A binder for this site on the cupin domain-containing protein from Brevundimonas had to cover aromatic and aliphatic side chains on a set of strands while accommodating the polar groups among and around them. Burying hydrocarbon is generally favorable, but stripping water from a charge or a hydroxyl is costly unless it finds a new partner.

Target sequence: MSDSEDDFTAEEVAMNLGLSPHPEGGYFRLFPGQEPDAERVATYRLLIADSDPQWVPMDQEEMWTCYMGGPLRLEIATGGPVHSESSNAGDGYWMSAPAGAWVRLVPHGAWALAGRIAKPDPQLH

Starting minibinder, 67 residues: PPLKFTVKEVVEITKAILRKLGDSPKVLINIIFDLFKKYGNLSGREQDIIIRAVDQGIEEYLEEKAQ

In silico complex, binder last:
């Protein structure tokens, strides 16, 4: 049983970090000290693999990076060909989508734990 | 196998970074990567422990700042 402790389910990750269920699936929580009325906040997002991930319009720039699980792919549509970036778990790579883009986040395993910087908008979209 | 770090060590590094750089969203998110890079070749268990210890360090820093 040498490596069983290295594999977490999404539910275990959420429990360990005290993440709350998101109404649209997955889990989330602000980093400590973040105020919901600040201009930009850091959020944990636990994204669950989805067979039909949805495009979401972005009013403001968003930045994403993957901590665990994944890899996480950010797909970006700005009116031309779709562009994508990927972050492997823990690689320190920041992915960004500009304001006005449509984006979708695609974990390439069962789940990805991500850091997100954006305006504190409800995870209700 | 022994861990590459202790929770106390991670907490104290987190607090030191926050004292120097402040607690903006970008600083908070980057602390985790700085620690992942510092220790290298981390298991999922070790990554989870680091993230939770960073959270603890942020909370302690904020409590001390509020005093």
């Amino acid at each position: 049983m040498s490596d069983s402790e290295d594999d977490f389910t999404a539910e275990e990750v959420a429990m360990n970090l005290g993440l709350s269920p998101h109404p649209e699936g997955g889990y989330f929580r602000l980093f400590p000290g973040q105020e919901p009325d600040a201009e930009r906040v850091a959020t944990y997002r636990l994204l669950i693999a989805d067979s039909d991930p949805q495009w979401v319009p972005m009013d403001q720039e968003e930045m994403w990076t993957c901590y665990m699980g994944g890899p996480l792919r950010l797909e970006i549509a700005t009116g031309g060909p779709v562009h994508s970036e990927s972050s492997n778990a823990g690689d320190g790579y920041w992915m960004s989508a500009p304001a006005g883009a449509w984006v979708r986040l695609v974990p390439h395993g069962a789940w990805a734990l991500a850091g997100r910087i954006a305006k504190p908008d409800p995870q209700l979209h | 196998p022994p861990l590459k770090f202790t929770v106390k060590e991670v907490v104290e590094i987190t607090k030191a970074i926050l004292r120097k750089l402040g607690d903006s969203p970008k600083v908070l998110i980057n602390i985790i990567f700085d620690l992942f890079k510092k220790y290298g070749n981390l298991s999922g268990r070790e990554q989870d422990i680091i993230i939770r210890a960073v959270d603890q360090g942020i909370e302690e820093y904020l409590e001390e700042k509020a005093q």

The binder met the site with two helices. Helix 2 lay against the target's F31, Y67 and W94, while helix 3 covered the target's L17, P32, Y44 and M68. All structures here were computed, and every outcome is a prediction from them rather than a measurement. Each candidate carried one replacement and was compared with the parent sequence, the best design up to that point.

## Candidate 1: I51->W

Predicted affinity fell sharply with I51->W in helix 3. The isoleucine had nestled against the target's L17, Y44 and M68, whereas the tryptophan variant could not be placed reliably. The indole was probably too bulky for that hydrophobic patch.

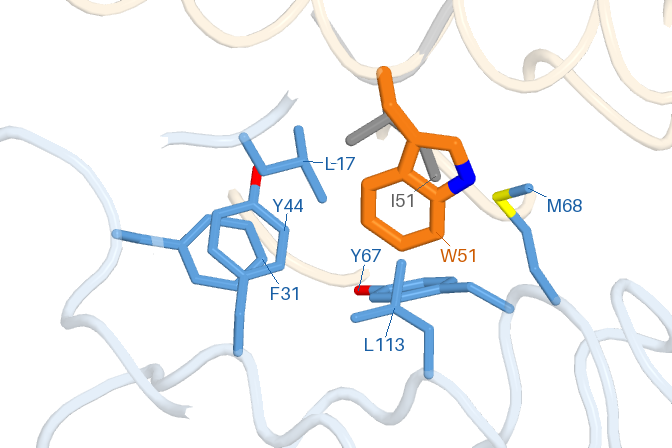
I51->W laid onto the parent's pose, with the old side chain gray, the new one orange, and target residues including L17, Y44 and M68 blue. Only one of the repeated predictions is pictured each time, with dashes for its possible hydrogen bonds; the description keeps to bonds found in a majority of the models.

## Candidate 2: F36->S

F36->S in helix 2 made a far poorer predicted binder. The phenyl ring had rested on the target's Y67 and G90, and without it the model found no convincing binding mode. A small, polar serine presumably could not supply the same nonpolar cover.

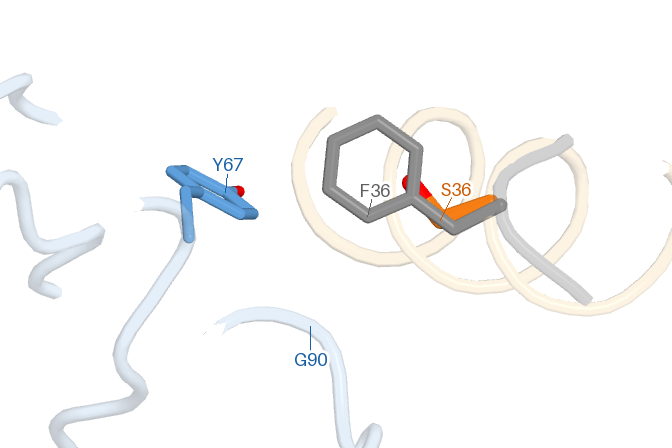
F36->S laid onto the parent's pose, beside target Y67 and G90.

## Candidate 3: E59->P

The replacement E59->P came out far behind in the prediction. Glutamate had leaned on the target's P32, but proline kept no consistent contact. The binder shifted, and its P25 left the target's V41 and A42. Proline lacks the amide hydrogen that a helix uses, so distortion of helix 3 was a plausible cause.

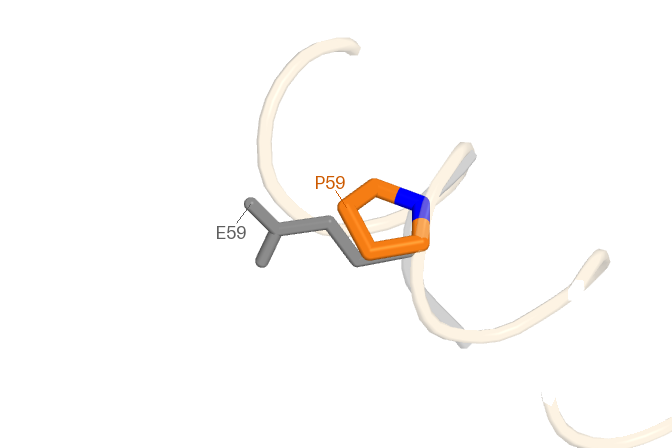
E59->P, with the parent binder laid onto the new pose and no target residue near enough to draw.

## Candidate 4: Q47->K

With Q47->K in helix 3, predicted affinity rose, and the lysine entered the parent sequence. Both side chains lay against the target's M68, so the contacts did not explain the gain. A positive charge may have suited the target's acidic N-terminal segment nearby.

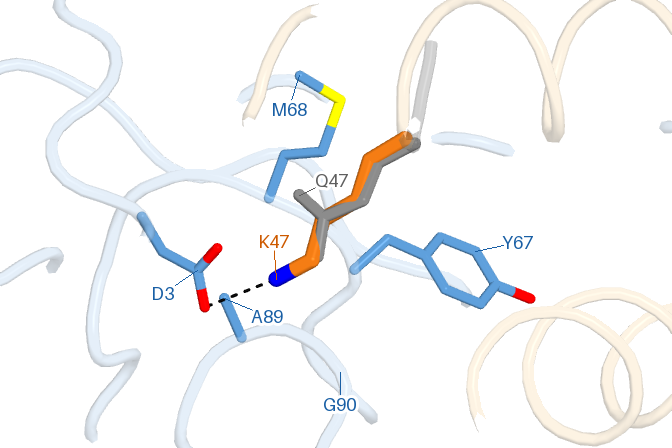
Q47->K with target D3, Y67, M68, A89 and G90.

## Candidate 5: I32->V

I32->V left the design much less likely to bind, by the model. From helix 2, isoleucine had reached the target's F31 and Y67; valine only grazed the target's Y44. The binder moved, and its I29 lost a backbone hydrogen bond to target Y67. One methylene group apparently mattered for seating the helix against these rings.

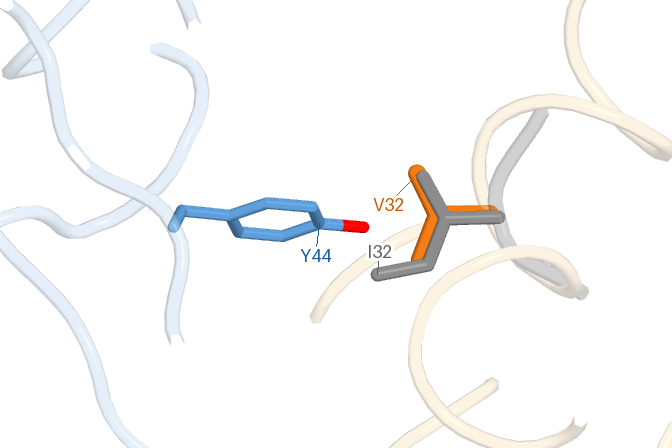
I32->V near target Y44, with the parent binder laid onto the new pose.

## Candidate 6: D55->L

The predicted effect of D55->L in helix 3 was negative. Aspartate had formed a salt bridge with the target's R29 and a hydrogen bond to its Y44. Leucine made neither, though it touched target P32 and Y44. The cost could have come from the lost bonds, from setting a bulky nonpolar group beside their polar partners, or from both.

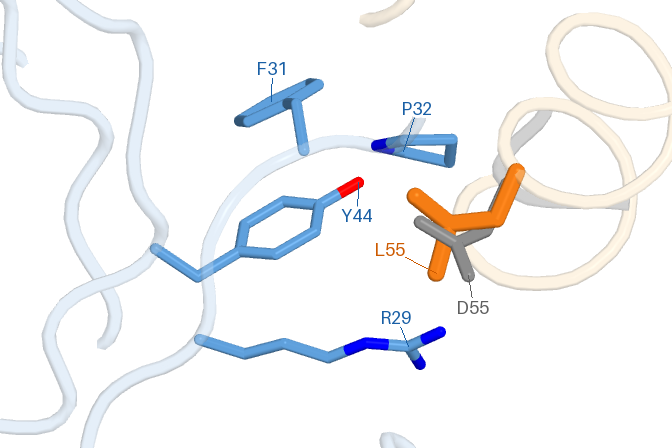
D55->L among target R29, F31, P32 and Y44.

## Candidate 7: K47->E

Reversing the charge with K47->E lowered predicted affinity steeply. Lysine had lain along the target's M68, whereas glutamate just brushed its N16. The binder slid and lost hydrogen bonds to target Y67 and W94. Lysine ahead of glutamine, with glutamate far behind lysine, suggested an electrostatic preference for positive charge here.

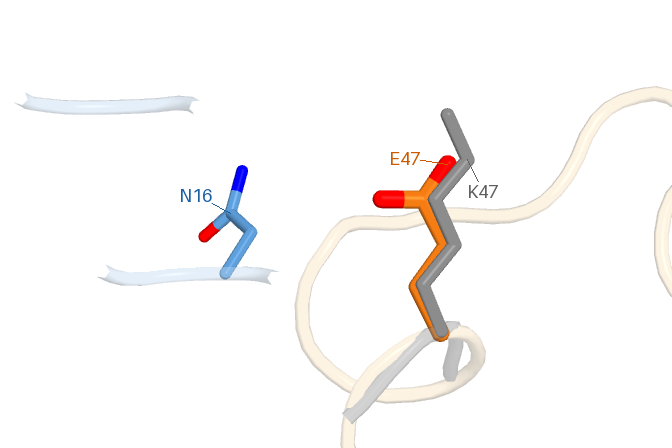
K47->E near target N16, with the parent binder laid onto the new pose.

## Candidate 8: N30->L

N30->L in helix 2 finished far behind the parent sequence in the prediction. Asparagine had hydrogen-bonded to the target's W94, and the leucine variant gave no trustworthy complex. That left open whether the missing bond or the shape of leucine was responsible.

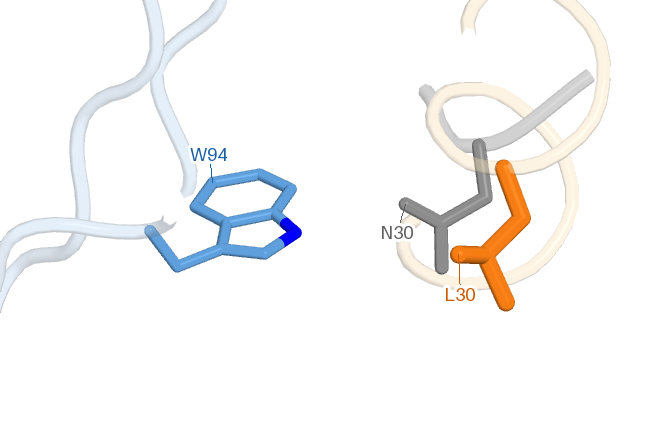
N30->L laid onto the parent's pose, next to target W94.

## Candidate 9: F33->T

F33->T produced a better predicted binder and was carried forward alongside K47. Threonine gave up the ring's contact with target T65 but kept those with Y67, G90 and G92. Elsewhere on helix 2, the binder's K26 and N30 gained packing against target W94, and its I32 reached target Y44. The smaller side chain may have let the whole helix settle more closely.

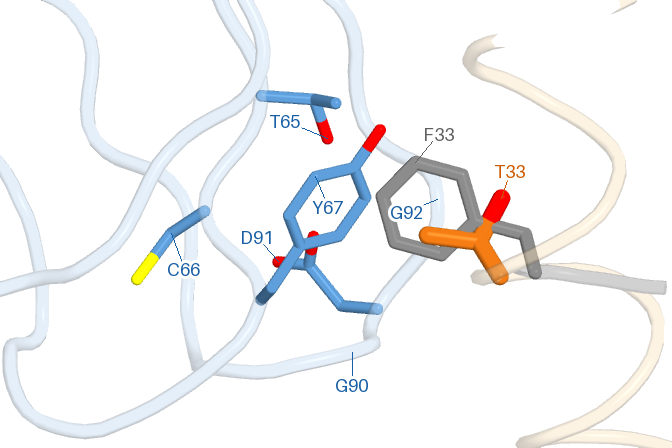
F33->T with target T65, Y67, G90, D91 and G92.

## Candidate 10: I29->W

Predicted affinity fell with I29->W. The isoleucine sat at the heart of helix 2's footprint, touching target residues that included F31, A42, Y67 and W94. Tryptophan reached target M63, W64 and T65 and hydrogen-bonded to the backbone of G115, but lost F31, A42 and R116. The new contacts apparently did not make up for the original fit.

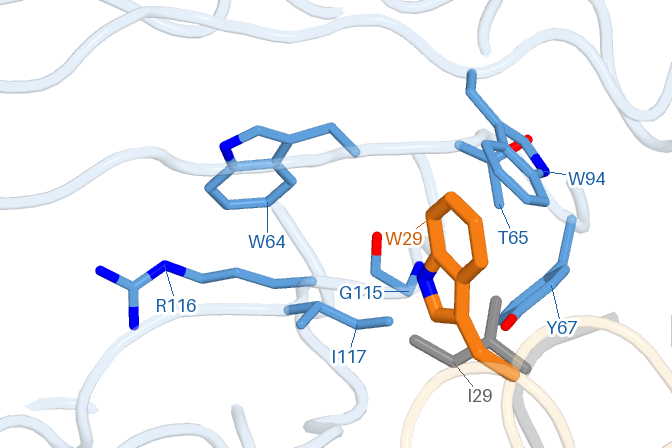
I29->W among target W64, T65, Y67, W94, G115 and I117.

## Candidate 11: D55->G

D55->G left the prediction essentially unchanged, and the parent sequence kept aspartate. Glycine lost the salt bridge to target R29 and the hydrogen bond to target Y44, and only skimmed the target's P32. Those bonds therefore looked dispensable. Leucine's earlier penalty more likely reflected nonpolar bulk, although it arose in a different parent sequence.

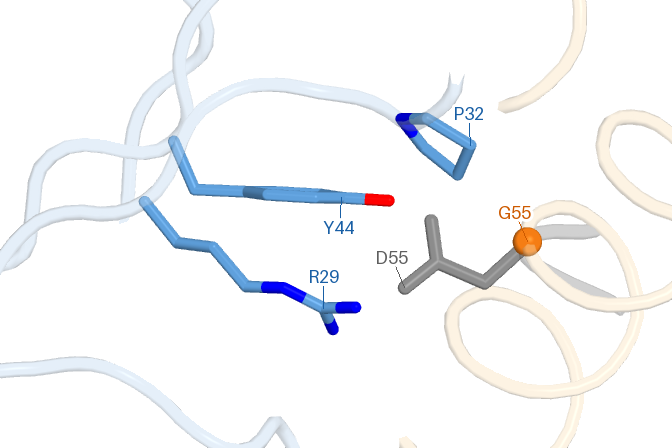
D55->G beside target R29, P32 and Y44.

## Candidate 12: L42->K

The loop replacement L42->K came out level in the prediction and was not retained. Neither side chain had a lasting contact with the target, which fitted the indifference to so large a change in chemistry.

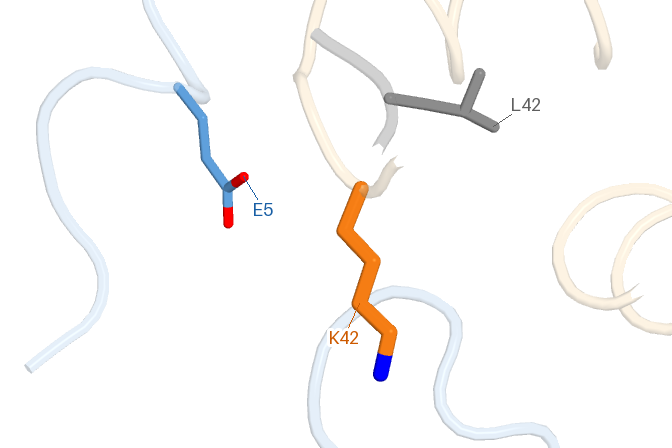
L42->K with target E5.

## Candidate 13: D48->I

D48->I in helix 3 came out ahead in the prediction and joined the parent sequence. Aspartate had touched the target's F8 and hydrogen-bonded to its N16. Isoleucine lost that bond but kept both neighbors and added target M68. The binder's K37 also reached target D91, while its F36, I51 and R52 each gave up a contact. Removing a negative charge from a largely nonpolar patch was a plausible source of the gain.

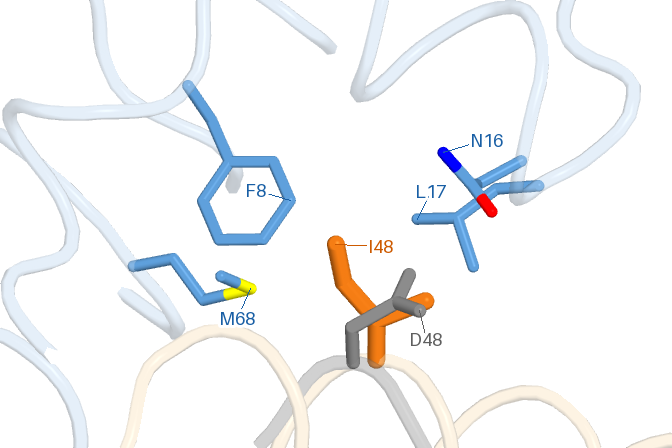
D48->I among target F8, N16, L17 and M68.

## Candidate 14: I48->N

Predicted affinity held steady with I48->N, so isoleucine stayed. Asparagine kept the contact with target M68 and exchanged target F8 and N16 for L17. Since a neutral amide did about as well as a hydrocarbon, the preceding gain probably owed more to losing the charge than to adding hydrophobic surface.

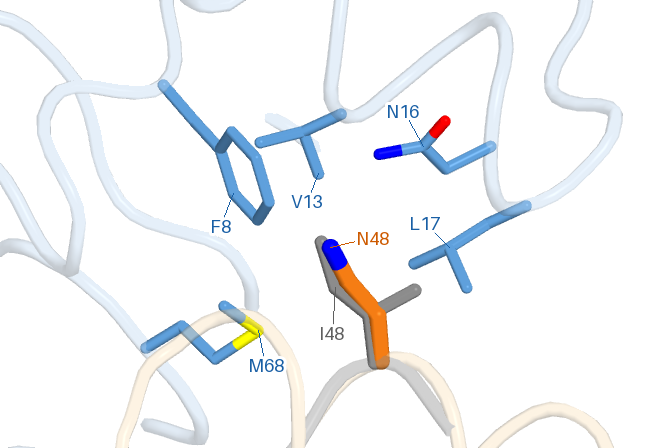
I48->N with target F8, V13, N16, L17 and M68.

## Candidate 15: N30->I

With N30->I, the design was about as likely to bind, by the model, and asparagine was kept. Isoleucine still lay against the target's W94 but made no hydrogen bond, so that bond was not essential here. The contrast with leucine might reflect the different branching, or a parent sequence that now carried T33 and I48.

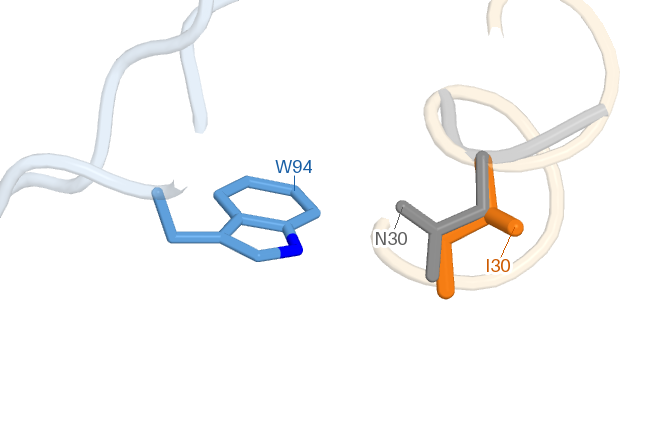
N30->I beside target W94.

## Candidate 16: I17->T

I17->T had no appreciable predicted effect and was not carried forward. The position lay in helix 1, where neither isoleucine nor the smaller, more polar threonine engaged the target consistently.

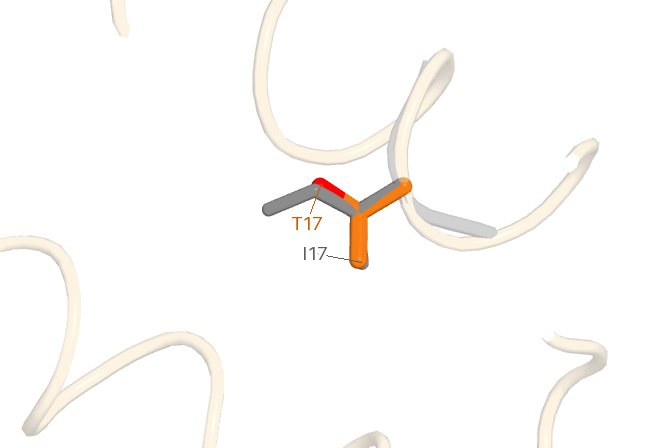
I17->T, with no target residue close enough to draw.

## Candidate 17: I29->V

I29->V gave a comparable predicted binder, leaving the parent sequence as it was. Valine lost target A42, G115 and R116 but held on to F31, Y67, W94 and I117, and its backbone still hydrogen-bonded to Y67. Unlike tryptophan, it preserved packing on all three aromatic rings, which may be what this position chiefly required.

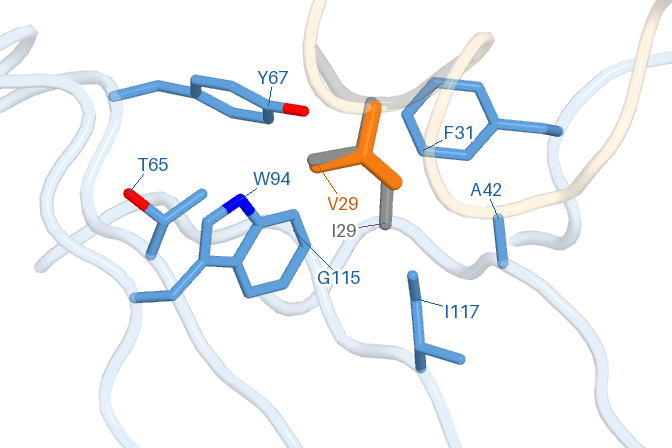
I29->V among target F31, A42, Y67, W94, G115 and I117.

## Candidate 18: P25->F

P25->F, early in helix 2, scarcely moved predicted affinity and was not adopted. Like proline, phenylalanine touched the target's V41 and I117, but it traded target A42 for R40. This edge of the site seemed to have room for either ring.

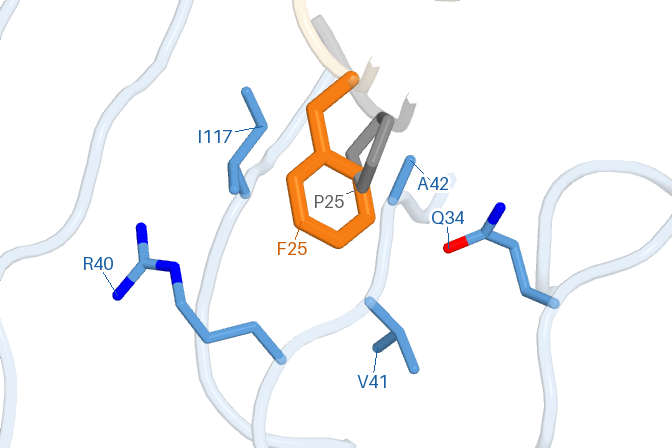
P25->F with target Q34, R40, V41, A42 and I117.

## What the target wants from a binder

The best design overall was candidate 13, which combined Q47->K, F33->T and D48->I. It came out far ahead of the start in the prediction, with a confidently modeled interface.

Final sequence: PPLKFTVKEVVEITKAILRKLGDSPKVLINIITDLFKKYGNLSGREKIIIIRAVDQGIEEYLEEKAQ

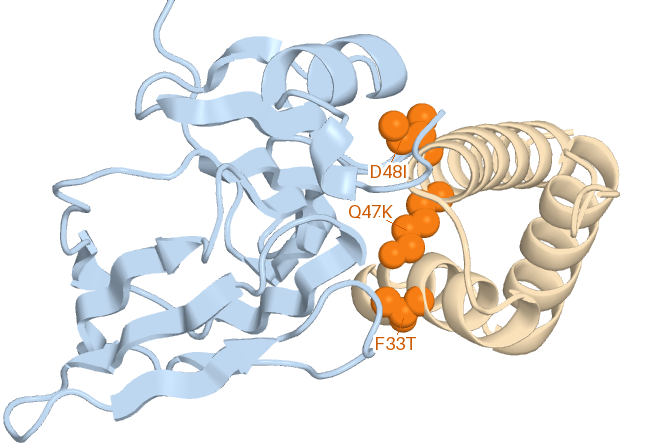
The final complex, with the target pale blue, the binder pale orange and the side chains that differ from the start as orange spheres.

The predictions favored a closely fitted hydrophobic core built from binder positions 29, 32, 36 and 51. That meant isoleucine or valine at 29, among the target's F31, Y67 and W94; isoleucine at 32, against its F31, Y44 and Y67; phenylalanine at 36, on its Y67; and isoleucine at 51, against its L17 and Y44.

Around that core, the model preferred threonine to phenylalanine at binder position 33, an uncharged side chain at 48, and lysine at 47, which formed a salt bridge with target E5 in the final complex. It tolerated asparagine or isoleucine at binder position 30, aspartate or glycine at 55, and proline or phenylalanine at 25.

In the parent sequences where they were tried, the predictions disfavored tryptophan at binder position 29 or 51, trimming 32 to valine or 36 to serine, leucine at 30 or 55, negative charge at 47 or 48, and proline at 59 within helix 3.